Side-chain swaps in a nanobody against a Shinella response regulator

A surface that mixes charged groups, hydrophobic side chains and exposed loop backbone poses a chemical problem: a binder must cover the oily parts while replacing the water that it strips from the polar ones. The site here, formed by helices and loops of a response regulator from Shinella, is such a surface. The binder is a 122-residue nanobody with three binding loops, CDR1 to CDR3.

Target sequence: MRKVLVVEDEVLIRLTLVDALHEAGFDVLDTGSAEHAIEIINAQTIHLLFTDIQLPGKLTGLDLAHRVFERFPDAGIIVASGRIQPMSTDLPPAAKFFSKPFGFDEIIACFKGMNRP

Starting nanobody: QVQLVESGGGSVQPGESLRLSCQASGRISSLITMAWYRQAPGKQRELVARISWGGAAKYGDSAWGRFTISRDNTRNTVYLQMTSLNVEDTAVYYCNGAAYTSGENPERVEYWGRGTQVTVSS

The predicted pose of the binder on its target:
């Protein structure tokens, strides 16, 4: 069972996405900040990341995405934002970008397609 | 702000090697991308190599196979190992870093060093 880390500071979006991913058969961890997410990835393995770019604190979701890639090069990564579209060269390799608003089914389908033999 | 300081430039003969270093200092603790560019006399500035925080590297056409970019995130430093240098590699080499600002409206910000001269001559 693949473990997804969901990083989103808007609680309704975060919990709704967590519920949808659980129902799709993923094991899910969640947090509202990049700094807490870094503590999580230092303590355990994750296979998939969803992160919003806009997060509270000093680090963005892009900073987090690169830290996840550094630690878990095979992890699937989705980066989302309603404020900015990053340059594609600023994303980790093979990461996907979704502009808000997005469908939760789109996120689930994207994750199901990642890291398949 | 962020300062980028290059070092390691100099004069060498064709076929020799040089290692360039660039150290970032200041408030930006996380440069998601660092890169080397170069500008030869009379030419436009061109990408030599780029490296992400996590170590994913990409090379410009002129550097492929001869140059290696690497970074040390604990020191906020990027390196360019240049081998098999030839006269066409003579240029000022510039360090570049990119970050996105935190907060409500993230923006992409780039930082540039002042450059270090590399001269290849017989």
């Amino acid at each position: 069972m693949r473990k997804v880390l969901v990083v989103e500071d808007e609680v309704l979006i975060r919990l709704t996405l967590v519920d949808a991913l659980h129902e799709a058969g993923f094991d899910v961890l969640d947090t509202g900040s990049a700094e807490h997410a870094i503590e999580i990835i230092n303590a355990q393995t994750i296979h998939l990341l969803f992160t919003d770019i806009q997060l509270p604190g000093k680090l963005t979701g892009l900073d987090l995405a690169h830290r996840v890639f550094e630690r878990f090069p095979d992890a699937g990564i989705i980066v989302a934002s309603g404020r900015i579209q990053p340059m594609s060269t600023d994303l980790p390799p093979a990461a996907k970008f979704f502009s808000k608003p997005f469908g939760f089914d789109e996120i689930i389908a994207c994750f199901k397609g990642m890291n398949r033999p | 702000q962020v300062q980028l300081v290059e070092s390691g430039g100099g004069s060498v003969q064709p076929g020799e090697s040089l290692r360039l270093s660039c150290q970032a200092s200041g408030r930006i603790s996380s440069l998601i991308t660092m890169a080397w560019y170069r500008q030869a006399p009379g030419k436009q500035r061109e990408l030599v190599a780029r490296i992400s925080w996590g170590g994913a590297a990409k090379y410009g056409d002129s550097a492929w196979g001869r140059f290696t970019i690497s970074r040390d995130n604990t020191r906020n430093t990027v390196y360019l190992q240049m081998t098999s240098l030839n006269v066409e590699d003579t240029a000022v080499y510039y360090c570049n870093g990119a970050a996105y600002t935190s907060g409500e409206n993230p923006e992409r910000v780039e930082y540039w060093g002042r450059g270090t001269q590399v001269t290849v001559s017989s």

Residues are numbered sequentially along each chain, not by an antibody scheme. All structures and binding changes are computed predictions, not observations. Each candidate is made from the current lead, initially the starting nanobody, and compared with it. Swaps are always in the binder.

Candidate 1 changes Ile32 to Phe in CDR1, and Ala98 to Gly and Thr101 to Arg in CDR3. Ile32 rests against target Asp63, His66 and Asp90, Ala98 has no lasting contact, and Thr101 grazes target Thr60. Under these swaps, the predicted interface becomes much weaker. Phe32 adds target Leu62 and binder Thr33 engages target Thr89, but binder Trp53 loses target Arg67 and binder Ala56 loses target Pro93. The larger ring may displace CDR2, although its effect is not isolated.

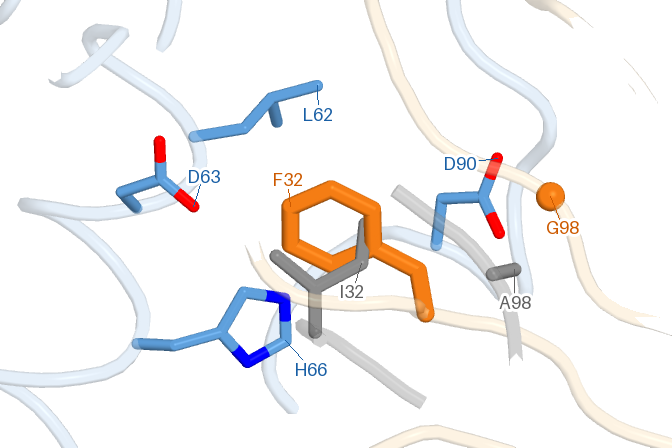
Ile32 to Phe and Ala98 to Gly near target Leu62, Asp63, His66 and Asp90, with old side chains gray, new ones orange and target residues blue. Only one of the repeated predictions is pictured each time, with dashes for its possible hydrogen bonds; the discussion ignores those that don't recur across predictions.

Candidate 2 changes Thr33 to Lys, Gly54 to Tyr and Arg108 to Asn. Thr33 skims target Thr89 and Asp90, and Gly54, in CDR2, skims target His66, Phe69 and Glu70. Arg108, in CDR3, lies against target Met87 and forms a salt bridge with Asp90. This variant probably binds far worse, and no reliable placement emerges. Either the missing positive charge at 108 or crowding by the larger residues could be responsible.

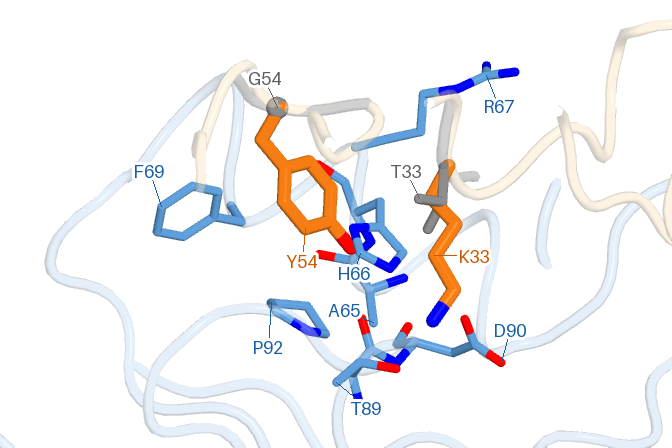
Gly54 to Tyr and Thr33 to Lys, overlaid on the lead's pose near target His66, Phe69, Thr89 and Asp90.

Candidate 3 changes only Arg108 to Glu, at the contact with target Met87 and Asp90. The swap is predicted to weaken binding greatly, leaving no dependable pose. The likely reason is that a carboxylate facing Asp90 turns attraction into repulsion.

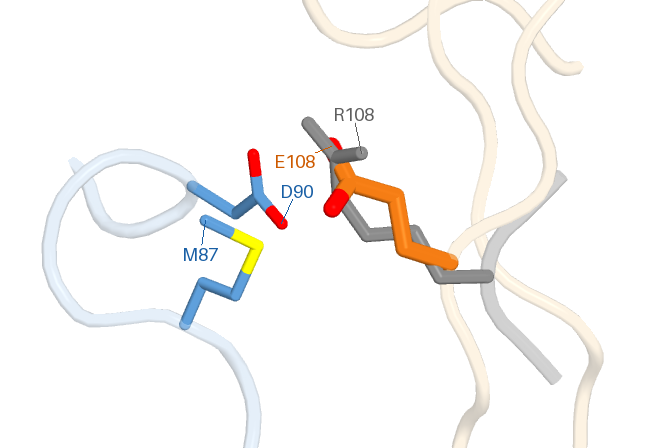
Arg108 to Glu, overlaid on the lead's pose beside target Met87 and Asp90.

Candidate 4 combines Ser30 to Asn, Glu107 to Lys and Arg108 to Glu. Ser30 hydrogen-bonds to target Asp63, Glu107 brushes target Ile84, and Arg108 pairs with target Asp90. The computed outcome for engagement of the target is a large loss, again with an uncertain pose. Glu108 suffices to explain this, and the neighbouring lysine and Asn30 do not compensate.

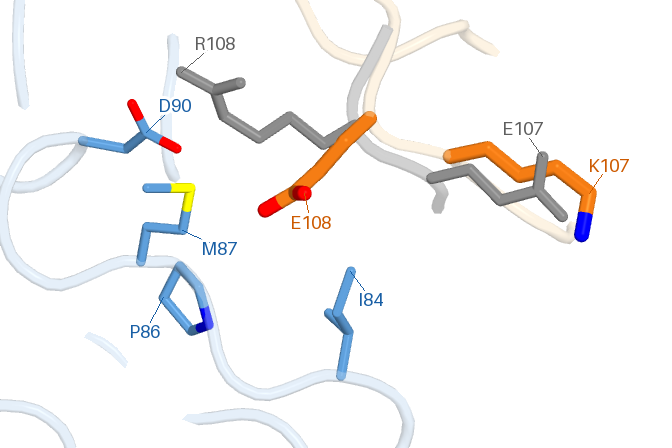
Arg108 to Glu and Glu107 to Lys, overlaid on the lead's pose near target Ile84, Met87 and Asp90.

Candidate 5 changes Trp53 to Tyr, Tyr100 to Arg and Ser102 to Asp. Trp53 covers target His66, Arg67 and Glu70 and hydrogen-bonds to Glu70. Tyr100 sits among target Leu62, Ile84, Pro86 and Asp90, hydrogen-bonding to Asp90 and the Met87 backbone, while Ser102 meets target Lys58. The modelled interface becomes much weaker, with no settled arrangement. Replacing both well-connected aromatic residues plausibly removes too much packing.

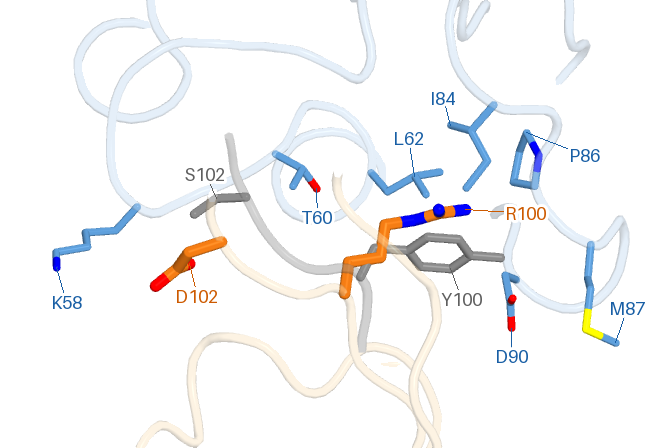
Tyr100 to Arg and Ser102 to Asp, overlaid on the lead's pose near target Lys58, Leu62, Ile84 and Asp90.

Candidate 6 changes Ser30 to Phe, Arg50 to Gly and Gly54 to Ala. Ser30 bonds to target Asp63, while Arg50 only just reaches target Thr89 and Gly54 lies lightly against the target helix carrying His66. The variant is expected to bind far worse and cannot be placed with confidence. Phenylalanine lacks the serine hydroxyl, and moving glycines may reshape CDR2, but these causes cannot be separated.

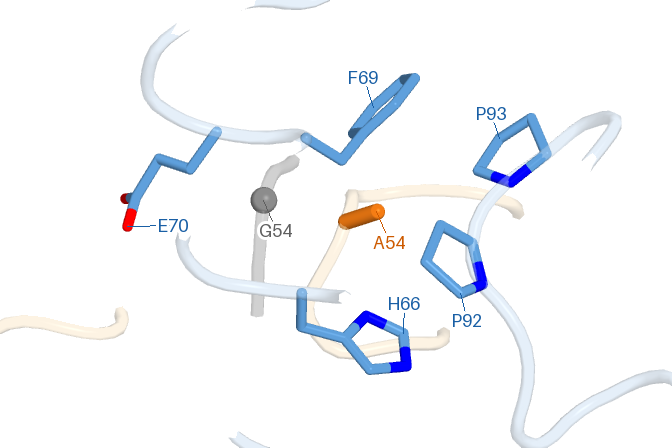
Gly54 to Ala near target His66, Phe69 and Glu70.

Candidate 7 changes Ser30 to Asp, Tyr100 to Phe and Gly103 to Arg. Ser30 bonds to target Asp63, Tyr100 bonds to target Met87 and Asp90, and Gly103 grazes target Gln54. The swaps sharply weaken predicted binding, and the pose is unresolved. Asp30 would bring like charge to Asp63, and Phe100 has no hydroxyl for hydrogen bonding, so either may contribute.

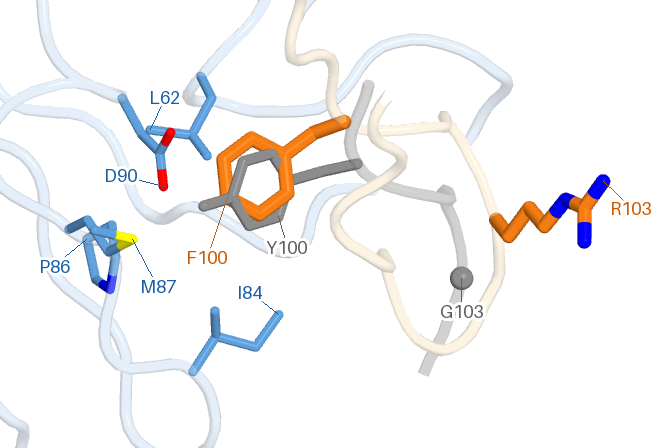
Tyr100 to Phe and Gly103 to Arg near target Leu62, Ile84, Met87 and Asp90.

Candidate 8 changes Ser30 to Thr, Ile32 to Val and Ser102 to Thr. The old residues contact target Asp63, the Asp63, His66 and Asp90 patch, and Lys58, respectively. The predicted outcome is an improvement, and this becomes the current lead. Thr30 leans on target Asp63 and hydrogen-bonds to Arg67, Val32 trades target Asp63 for Leu62, and Thr102 reaches target Leu59 as well as Lys58. Threonine keeps a hydroxyl and adds a methyl group, which may improve the fit, though the credit belongs to the set.

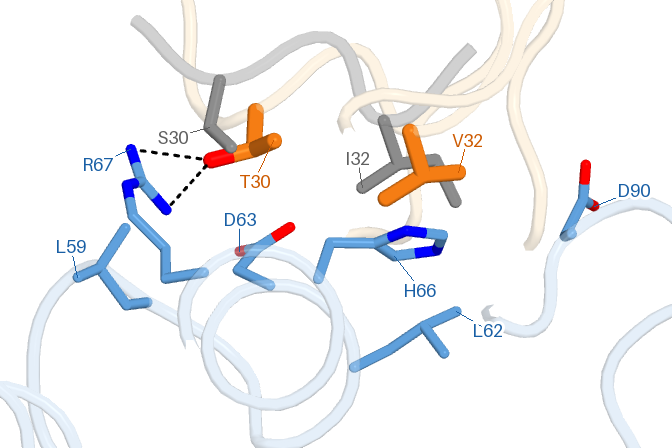
Ile32 to Val and Ser30 to Thr near target Leu62, Asp63, His66 and Arg67.

Candidate 9 changes Ser29 to Asp, Gly54 to Ala and Gly103 to Phe. Ser29 has no persistent contact, and the glycines only skim the target, at the His66 helix and Gln54 respectively. Under these swaps, the computed interface becomes far weaker and has no trustworthy pose. Such slight contacts do not explain the loss, but the glycines may permit turns or close approaches that other residues cannot.

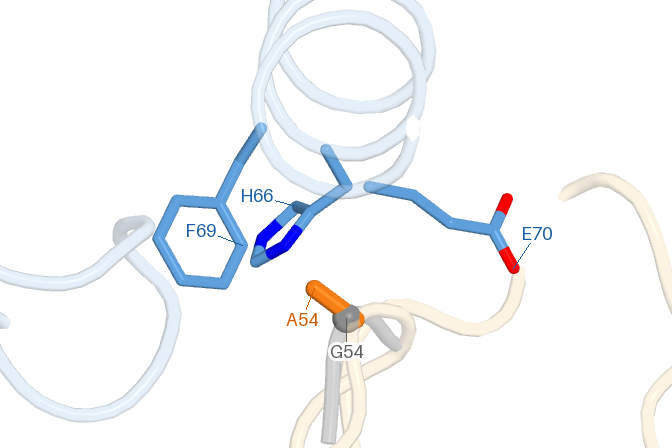
Gly54 to Ala, overlaid on the lead's pose near target His66, Phe69 and Glu70.

Candidate 10 changes Thr33 to Arg, Trp53 to Asp and Pro106 to Phe. In the current lead, Thr33 hydrogen-bonds to target Asp90, Trp53 spans target His66, Arg67 and Glu70, and Pro106 meets target Arg83 and Ile84. The variant probably binds much worse, with no clear pose. Asp53 would replace a broad ring with negative charge near Glu70, one plausible cause among these swaps.

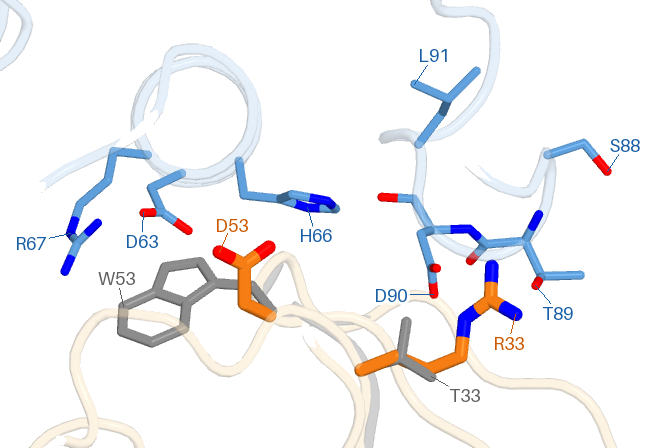
Trp53 to Asp and Thr33 to Arg, overlaid on the lead's pose near target His66, Arg67 and Asp90.

Candidate 11 changes Ser52 to Gln in CDR2, where the serine scarcely reaches target His66. The swap improves predicted binding and is carried forward. Gln52 lies against His66 and hydrogen-bonds to the backbone of target Thr89 and Leu91, suggesting that the longer amide spans a gap that serine cannot. Elsewhere, binder Arg27 bonds to the target Lys58 backbone, the binder Ser29 backbone bonds to target Arg67, and binder Val32 meets target Asp63.

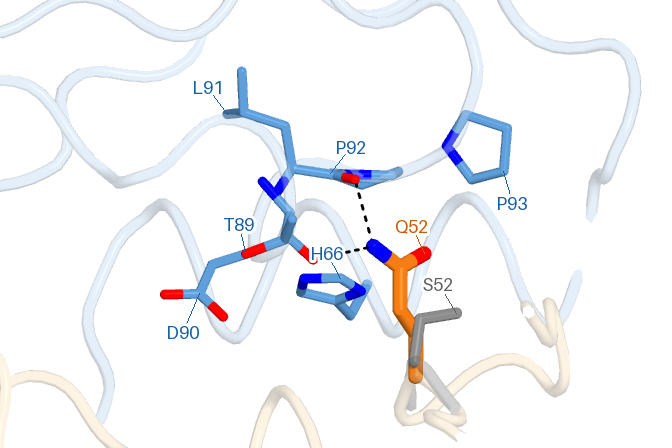
Ser52 to Gln near target His66, Thr89 and Leu91.

Candidate 12 changes Val32 to Ile, Gln52 to Ala and Thr102 to Ser. Val32 contacts target Asp63, His66 and Asp90, Gln52 links target His66 to the Thr89 and Leu91 backbone, and Thr102 contacts target Lys58 and Leu59. The modelled outcome is a large loss. Ile32 keeps the same partners, but Ala52 only brushes His66 and Ser102 loses Leu59. Binder Arg27 and Thr33 also lose their hydrogen bonds, while binder Pro106 gains target Ile53. The missing amide is a likely contributor, given candidate 11.

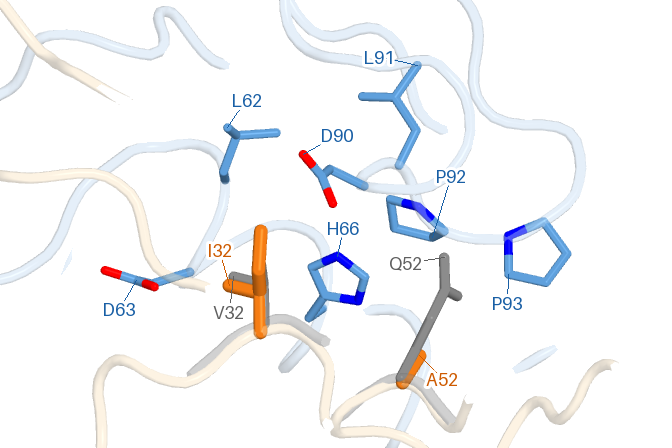
Val32 to Ile and Gln52 to Ala near target Asp63, His66, Asp90 and Leu91.

Candidate 13 changes Ser29 to Glu, Ala56 to Asp and Glu104 to Asn. Ser29 and Glu104 bond through their backbones to target Arg67 and Arg83, respectively, and Ala56 touches target Pro93. The predicted interface becomes neither appreciably stronger nor weaker, so the current lead stays. Asp56 retains Pro93, Glu29 has no lasting contact, and Asn104 grazes target Gln54 and Arg83. Binder Thr30 regains a bond to Arg67, perhaps offsetting these losses and others at binder Arg27 and Val32.

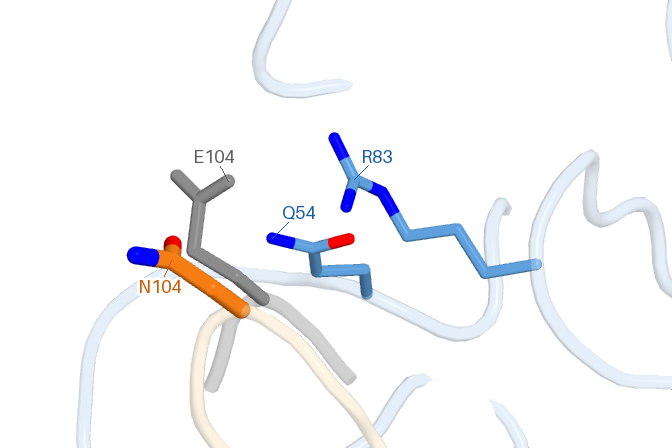
Glu104 to Asn near target Gln54 and Arg83.

Candidate 14 changes Arg50 to Ser, Gly54 to Pro and Glu107 to Ile. Arg50 rests on target Thr89, while Gly54 and Glu107 lightly touch the target's His66 helix and Ile84. The variant is expected to bind far worse, and its placement is unreliable. Proline restricts the backbone and may distort the turn beside binder Trp53, though it is not tested alone.

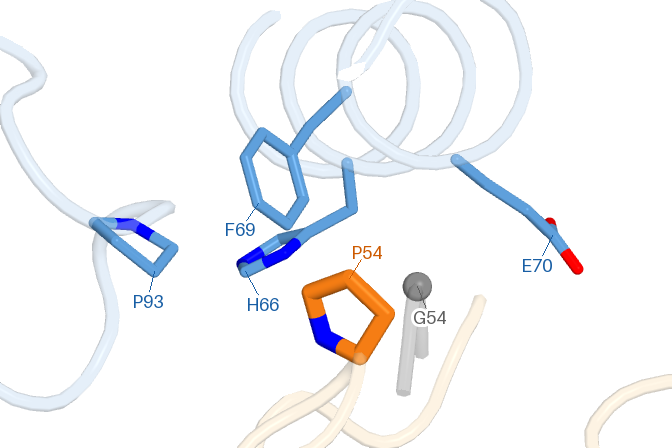
Gly54 to Pro near target His66, Phe69, Glu70 and Pro93.

Candidate 15 changes Arg27 to Pro, Thr102 to Phe and Gly103 to Leu. Arg27 bonds to the target Lys58 backbone, Thr102 lies on target Lys58 and Leu59, and Gly103 skims target Gln54. The swaps greatly weaken computed binding, and no firm pose results. Adjacent bulky residues may crowd this target loop, and proline cannot donate the bond that arginine does.

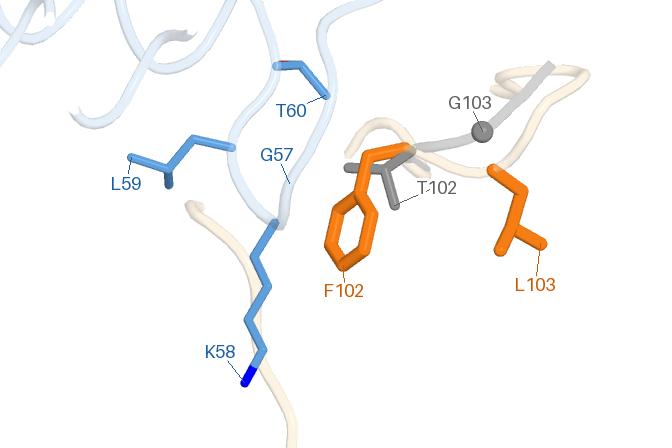
Thr102 to Phe and Gly103 to Leu near target Gly57, Lys58, Leu59 and Thr60.

Candidate 16 changes Val32 to Ile, Thr33 to Asn and the binder's own Lys58 to Glu. Val32 contacts target Asp63, His66 and Asp90, Thr33 bonds to target Asp90, and binder Lys58 has no regular partner. The predicted outcome is an improvement, making this the current lead. Asn33 bonds to both Asp90 and the target Thr89 backbone, Ile32 keeps His66 and Asp90, and Glu58 stays clear of the target. Binder Thr30 bonds to target Arg67 and binder Pro106 meets target Ile53, while binder Arg27, Ser29 and Arg50 lose contacts. The new amide may drive the gain, but it is not isolated.

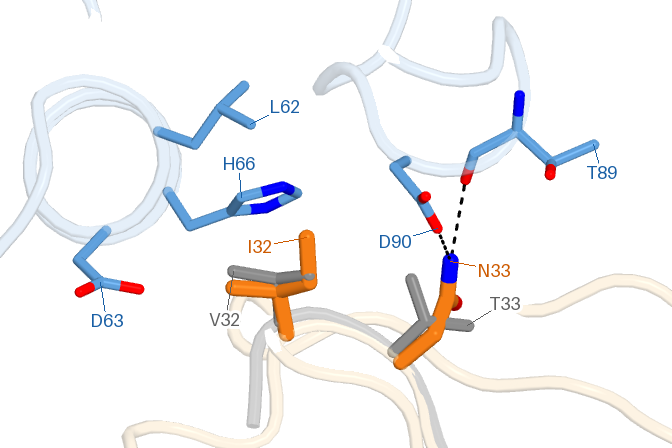
Val32 to Ile and Thr33 to Asn near target His66, Thr89 and Asp90.

Candidate 17 changes only Asn33 to Arg, where the asparagine bonds to target Thr89 and Asp90. Under this swap, the modelled interface becomes weaker. Arg33 loses those bonds and only grazes Asp90. Despite its complementary charge, arginine seems too long for this position, consistent with the predicted losses in candidates 2 and 10.

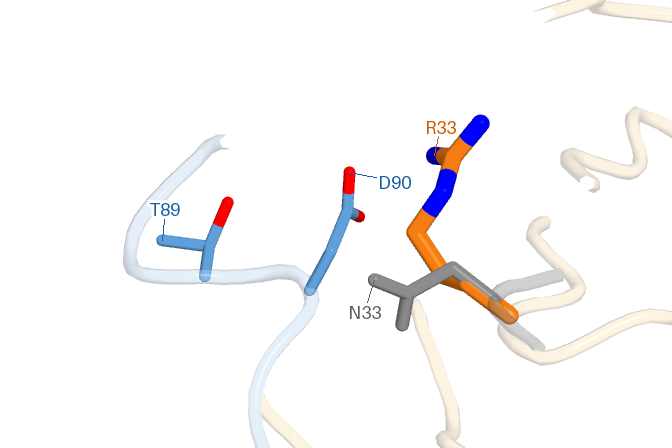
Asn33 to Arg beside target Thr89 and Asp90.

The best design overall is candidate 16, which has a confidently modelled interface and is predicted to bind far better than the start. It carries Ser30 to Thr, Thr33 to Asn, Ser52 to Gln, Lys58 to Glu and Ser102 to Thr, with position 32 back at isoleucine.

Final nanobody: QVQLVESGGGSVQPGESLRLSCQASGRISTLINMAWYRQAPGKQRELVARIQWGGAAEYGDSAWGRFTISRDNTRNTVYLQMTSLNVEDTAVYYCNGAAYTTGENPERVEYWGRGTQVTVSS

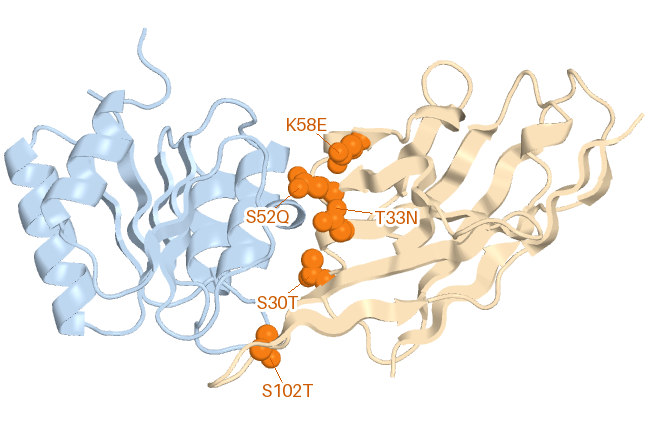
The whole final complex, with the target pale blue, the binder pale orange and side chains that differ from the start as orange spheres.

The predictions favor a binder that surrounds target Asp90 and the neighbouring loop backbone with well-placed polar groups. Single swaps support a positive arginine at binder position 108, a glutamine at 52 long enough to reach the backbone, and a compact asparagine rather than arginine at 33. Combined swaps and contacts, which are weaker evidence, favor keeping Tyr100 against target Leu62, Ile84 and Pro86, and Trp53 on target His66, Arg67 and Glu70, since each offers both a ring and a hydrogen-bond donor. They also favor threonine at binder positions 30 and 102 and isoleucine or valine at 32. The features to avoid are negative charge facing the target's acidic residues, long basic side chains at 33, and probably bulk at 30, 32 and 102 or any replacement of binder Gly54 and Gly103.